# Mutating a minibinder against YqfC

The target is the clostridial sporulation protein YqfC, or possibly one domain of it.

Target sequence: MEEKFQRGKEKILNKLDLPSDISLDLPKIIVIGNREITIENHKGIIFFETNMVKINSRVGAIIISGENFEILFIAETSITISGLFKGISYEKE

Starting binder sequence: DELERLVREFREVVELIEASDEPIPRERRRRLFGLALAVFMREAEHLREQGRVPPEVRRARWAILAELWGLERRLRRERRARAAARAAQ

All structures and changes in binding described here are computed predictions, untested by experiment.

## 1. F40E+M41K+A66I

With F40E+M41K+A66I, predicted affinity falls relative to the starting design, our first incumbent. In binder helix 2, Phe40 lies against target Ile74, and Met41 against target Ile46 and Phe47; Ala66 in helix 3 only grazes target Phe5. Charges probably suit these nonpolar surfaces poorly, but the mutant has no reliable pose to confirm this.

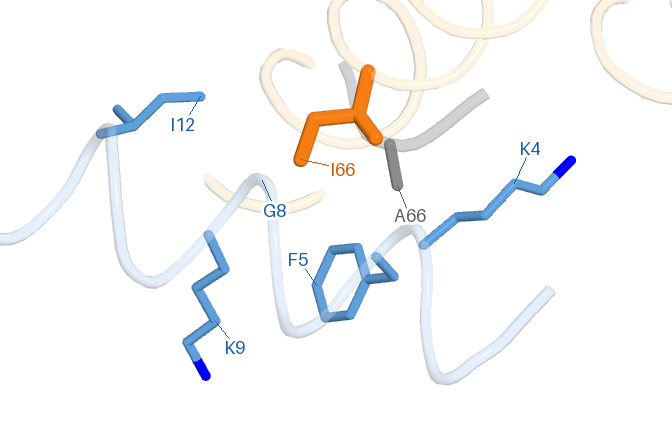
A66I overlaid on the incumbent's pose near target Phe5, Gly8 and Ile12, with the old side chain gray, the new orange and target residues blue. In every panel, a dashed line is a polar contact in that particular model; the text counts only contacts that most of the models share.

## 2. M41F+R76E

M41F+R76E lowers predicted affinity. A rigid ring replaces the flexible methionine beside target Ile46 and Phe47, while helix 3 reverses a charge beside target Phe73. The new binding geometry is uncertain, and either mutation could be responsible.

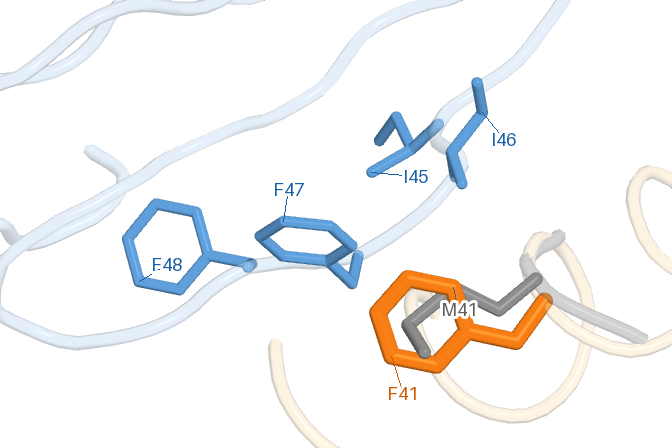
M41F with target Ile45, Ile46, Phe47 and Phe48.

## 3. A44L+A66S+E72D

Predicted affinity falls with A44L+A66S+E72D. The binder's Ala44 and Ala66 only brush target Ile45 and Phe5, respectively, whereas Glu72 rests on target Phe73. The shorter aspartate may lose that reach, though the mutant cannot be placed with confidence.

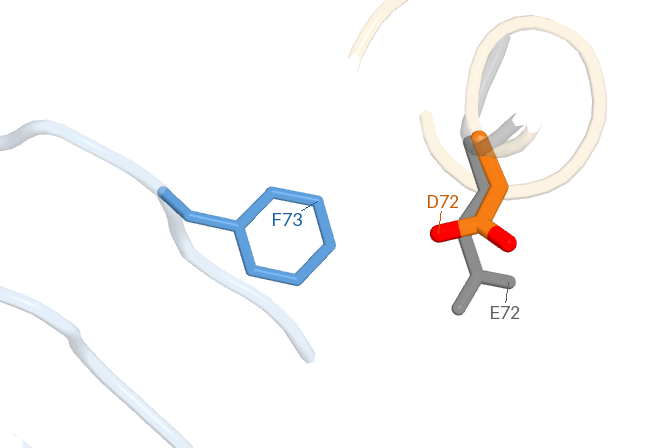
E72D overlaid on the incumbent's pose beside target Phe73.

## 4. R30K+R61L+L68E

For R30K+R61L+L68E, predicted affinity drops. Leucine cannot keep binder Arg61's salt bridge to target Glu76, and Glu68 puts a charge where leucine skims target Ile74. Lys30 preserves the positive charge near target Glu70. Without a dependable pose, the cause stays open.

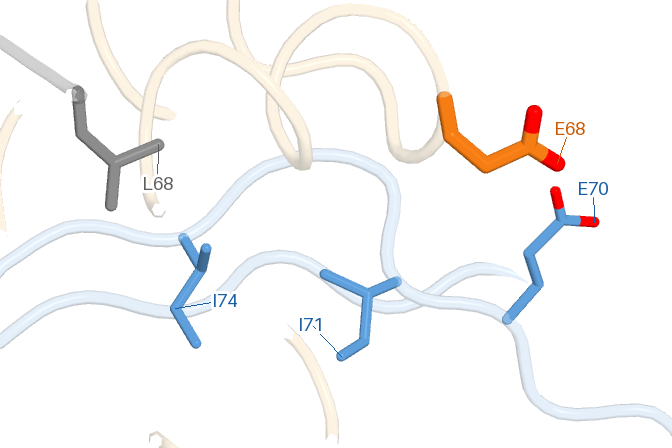
L68E overlaid on the incumbent's pose with target Glu70, Ile71 and Ile74.

## 5. E67W+G70Y+R76K

E67W+G70Y+R76K leaves predicted affinity about level, so the incumbent stays. Helix 3 positions 67 and 70 have no stable target contact beforehand, and lysine may stand in for Arg76 against target Phe73. The mutant's placement is uncertain, however.

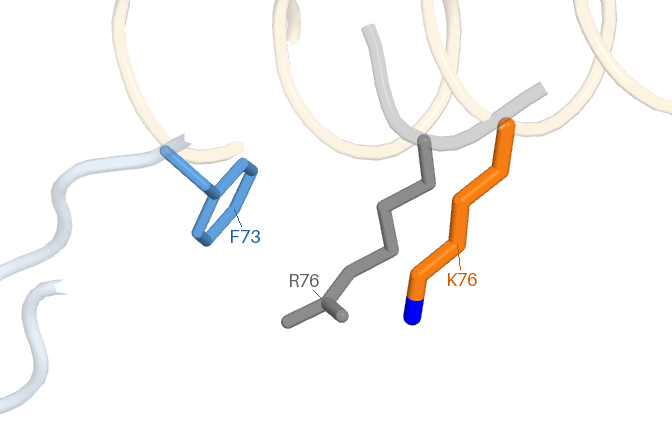
R76K overlaid on the incumbent's pose beside target Phe73.

## 6. F33E+W62V

F33E+W62V brings a fall in predicted affinity. Phe33 in binder helix 2 spans target Ile71 through Ile74, and Trp62 in helix 3 meets target Phe5. Removing both rings plausibly sacrifices hydrophobic packing, although the new contacts are unresolved.

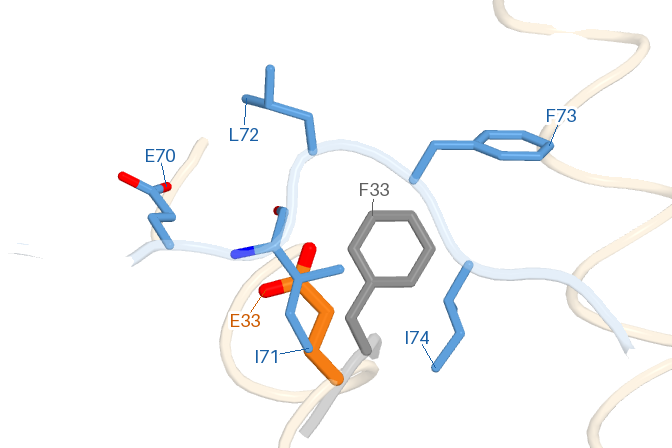
F33E overlaid on the incumbent's pose along target Glu70 through Ile74.

## 7. F33Y+E67I+R76L

Predicted affinity declines with F33Y+E67I+R76L. Tyrosine adds a hydroxyl beside the target's nonpolar Ile71 to Ile74 stretch, and Leu76 offers target Phe73 a shorter neighbor. Binder Glu67 has no lasting contact to lose. Burying a hydroxyl can be costly, but no trustworthy pose tests that idea.

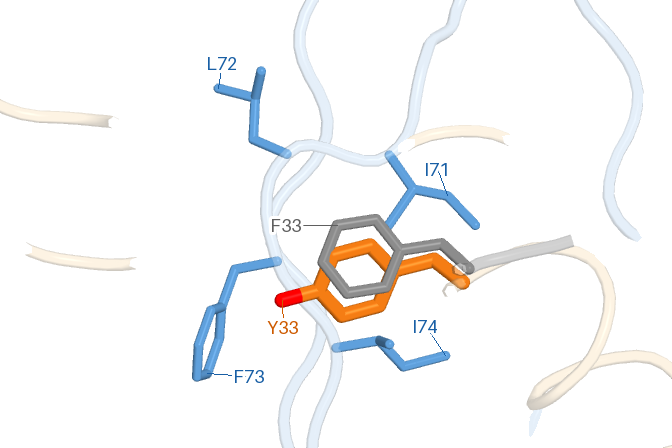
F33Y overlaid on the incumbent's pose along target Ile71 through Ile74.

## 8. F33I+A63F+W69L

With F33I+A63F+W69L, predicted affinity falls. Of these binder positions, only 33 steadily touches the target, so losing its broad ring for a branched chain is a reasonable suspect. The mutant's own contacts are uncertain.

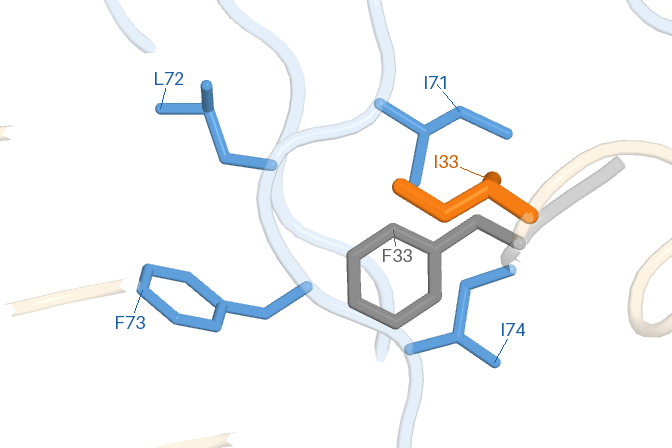
F33I with target Ile71 through Ile74.

## 9. M41I+W69A

With M41I+W69A, predicted affinity rises, and this design becomes the incumbent. Binder Ile41 keeps methionine's contact with target Phe47 but not Ile46, while position 69 has no stable contact before or after. The contacts do not explain the gain.

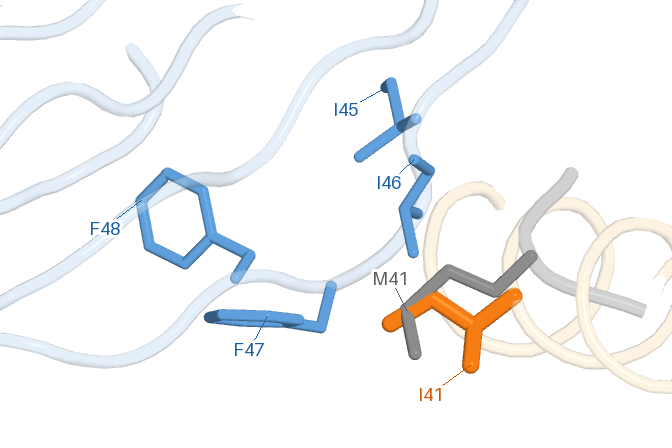
M41I with target Ile45 through Phe48.

## 10. F40L+R79M

F40L+R79M raises predicted affinity, and both mutations carry forward. In helix 3, Arg79 leans on target Leu72, whereas Met79 also reaches Phe73 and Thr80. Binder Leu40 trades phenylalanine's packing against target Ile74 for light touches on Ile45 and Ile74. Nearby, binder Ala44 gains target Ile46 as Ile41 loses Phe47. Methionine's broader packing may outweigh the losses.

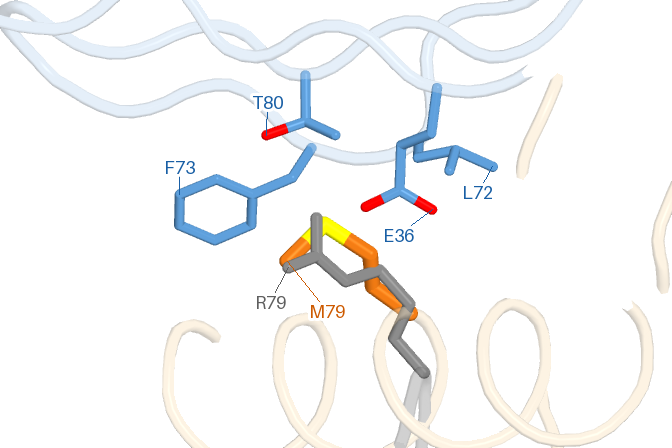
R79M with target Glu36, Leu72, Phe73 and Thr80.

## 11. M79R

The reversal M79R makes predicted affinity fall. Binder Arg79 forms a salt bridge with target Glu36 and keeps Leu72, but gives up Phe73 and Thr80. This single mutation shows that methionine is favored here, perhaps because a salt bridge must repay the cost of pulling charges away from water.

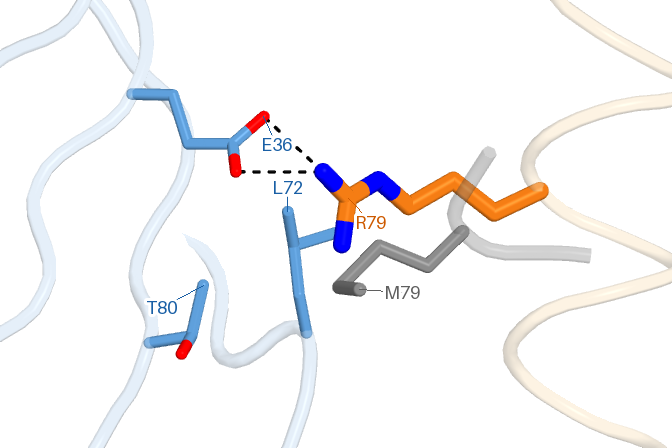
M79R near target Glu36, Leu72 and Thr80, with the old binder overlaid on the new pose.

## 12. E72A

Predicted affinity falls sharply with E72A, and no reliable pose remains. Binder Glu72 lies against target Phe73, a reminder that charged side chains also have carbons that can pack. Alanine probably cannot reach the ring, which fits the earlier decline in the design containing aspartate.

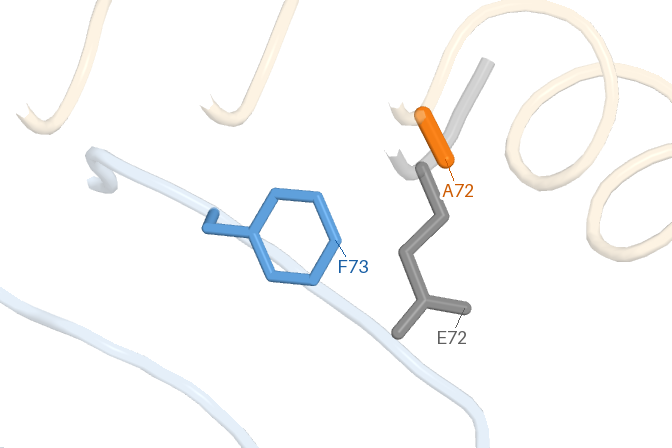
E72A beside target Phe73.

## 13. A44T

A44T lifts predicted affinity and gives a new incumbent. Where alanine in helix 2 contacts target Ile46, threonine fits against Gly44, Ile45 and Ile46 and hydrogen-bonds to the Ile45 backbone. It likely suits this strand by supplying both a methyl group and a hydroxyl. Binder Ile41 and Arg48 also gain target Ile46, and Arg61 pairs with target Glu76, although Met79 loses target Phe73.

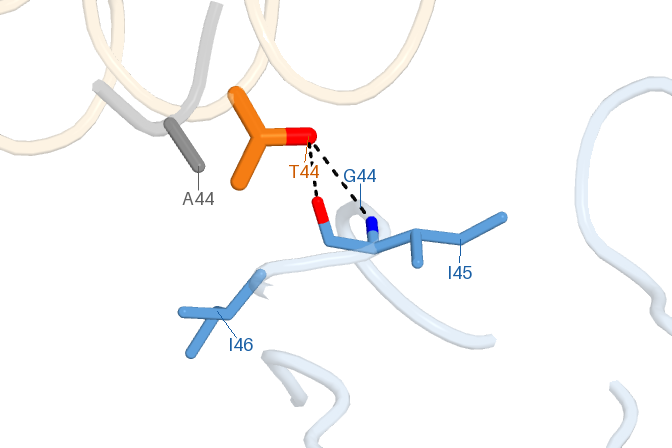
A44T with target Gly44, Ile45 and Ile46.

## 14. F33M+L37V

Predicted affinity rises with F33M+L37V, and both are kept. Each helix 2 residue touches less of the target: Met33 retains Ile71 and Ile74 but loses Leu72 and Phe73, while Val37 retains Ile45 and Ile71 but loses Phe48 and Ile74. However, binder Leu40 now settles on target Ile45, and Leu65 on target Ala75. Smaller side chains may let the helices seat better.

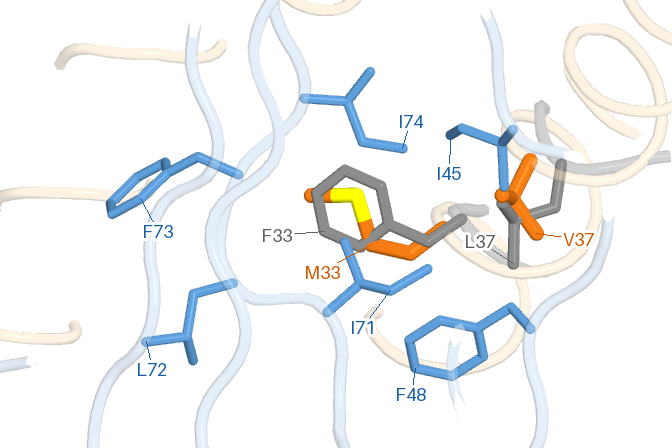
F33M+L37V with target Ile45, Phe48 and Ile71 through Ile74.

## 15. A36L

A36L causes a large fall in predicted affinity. Alanine in helix 2 only grazes target Ile74; leucine presses against it, while binder Leu65 loses target Ala75. The added bulk may prop the interface apart, so a new contact need not be a benefit.

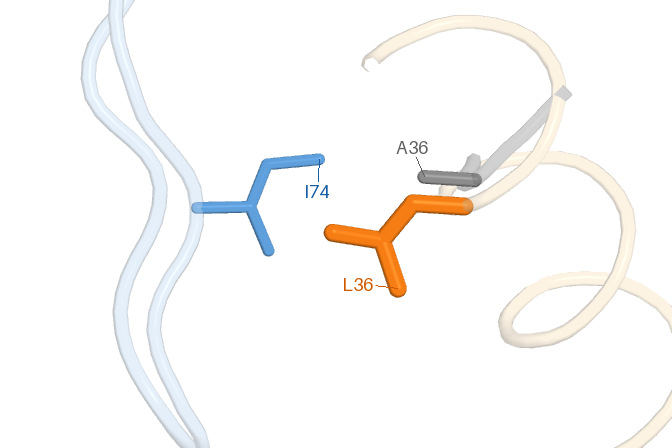
A36L beside target Ile74.

## 16. A36L+R48K

For A36L+R48K, predicted affinity falls far below the incumbent's. Binder Leu36 again meets target Ile74, and Lys48 loses arginine's hold on target Ile46. Binder Val37 also parts from target Ile45, and Leu65 from target Ala75 and Glu76. Since A36L alone is so costly, lysine's share is unclear.

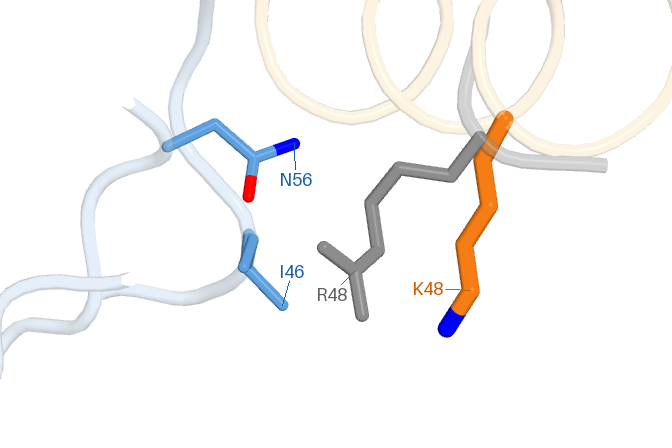
R48K with target Ile46 and Asn56.

## 17. L65F+L68R+R76S

L65F+L68R+R76S, all in helix 3, sends predicted affinity steeply down. Phe65 keeps leucine's contacts with target Ala75 and Glu76. Arg68 exchanges packing on target Ile74 for a hydrogen bond to its backbone and contact with Phe73, a ring that Ser76 scarcely reaches. The lost packing at 68 and 76 may outweigh contacts gained here and elsewhere.

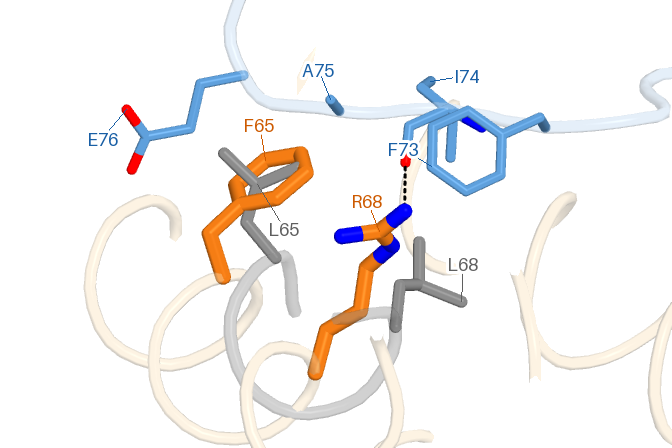
L65F+L68R with target Phe73 through Glu76.

## 18. R30E+L40Y

Predicted affinity falls with R30E+L40Y. Binder position 30 swaps a salt bridge with target Glu70 for a close approach of two negative charges. Tyr40 keeps leucine's contacts with target Ile45 and Ile74 and adds a hydrogen bond to the Ala75 backbone. Repulsion is a likely cause, though tyrosine's bulk may contribute.

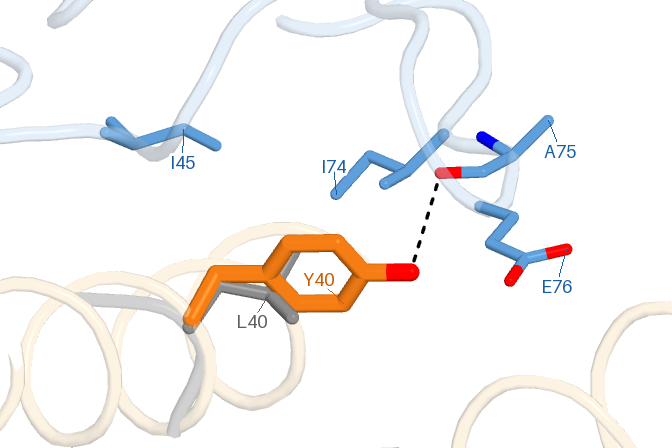
L40Y with target Ile45, Ile74, Ala75 and Glu76.

## 19. M33F+W62E+R82H

With M33F+W62E+R82H, predicted affinity rises and the incumbent is replaced. Binder Phe33 recovers target Leu72 and Phe73 alongside Ile71 and Ile74. In helix 3, His82 reaches target Leu72 where arginine had no stable contact, and position 62 remains unengaged. Binder Met79 gains target Thr80, while Arg29 loses its hydrogen bond to the target Leu72 backbone. Fuller packing around Leu72 may explain the rise, but no single mutation can be credited.

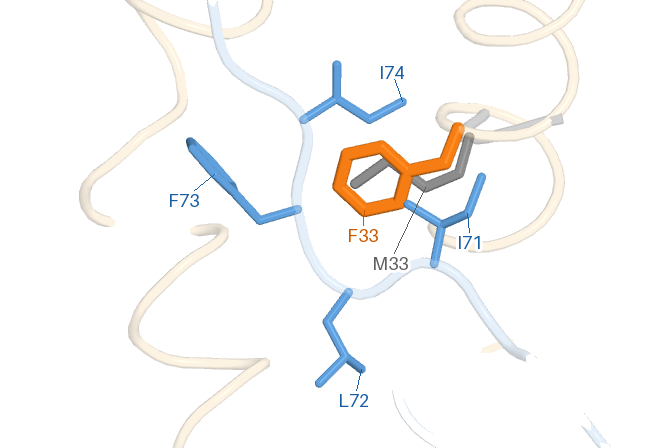
M33F with target Ile71 through Ile74.

## What the target favors

Design 19 is the best overall, with predicted affinity far above the start. It carries L37V+F40L+M41I+A44T+W62E+W69A+R79M+R82H.

Final binder sequence: DELERLVREFREVVELIEASDEPIPRERRRRLFGLAVAVLIRETEHLREQGRVPPEVRRAREAILAELAGLERRLRREMRAHAAARAAQ

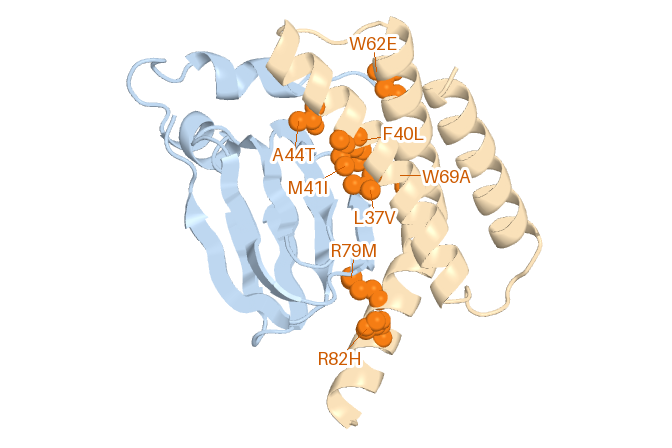
The final complex, with the target pale blue, the binder pale orange and side chains that differ from the start as orange spheres.

The predictions favor a close hydrophobic fit over the target strands bearing Ile45 to Phe47 and Ile71 to Ile74. In binder helix 2, that means phenylalanine or methionine at 33, moderate aliphatic side chains at 37, 40 and 41, and threonine at 44 to hydrogen-bond with the target backbone. In helix 3, the favored design has leucines at 65 and 68, long side chains at 72, 75 and 76 around target Phe73, and Met79 and His82 on target Leu72. Binder Arg26 and Arg30 complement target Glu70, as Arg61 does target Glu76.

Single mutations give the clearest predicted preferences: keep Thr44, and avoid enlarging Ala36, truncating Glu72 or trading Met79's packing for a salt bridge. More tentatively, the combined mutations argue against charges at binder positions 33, 40, 41 and 68, and against an acidic residue facing target Glu70.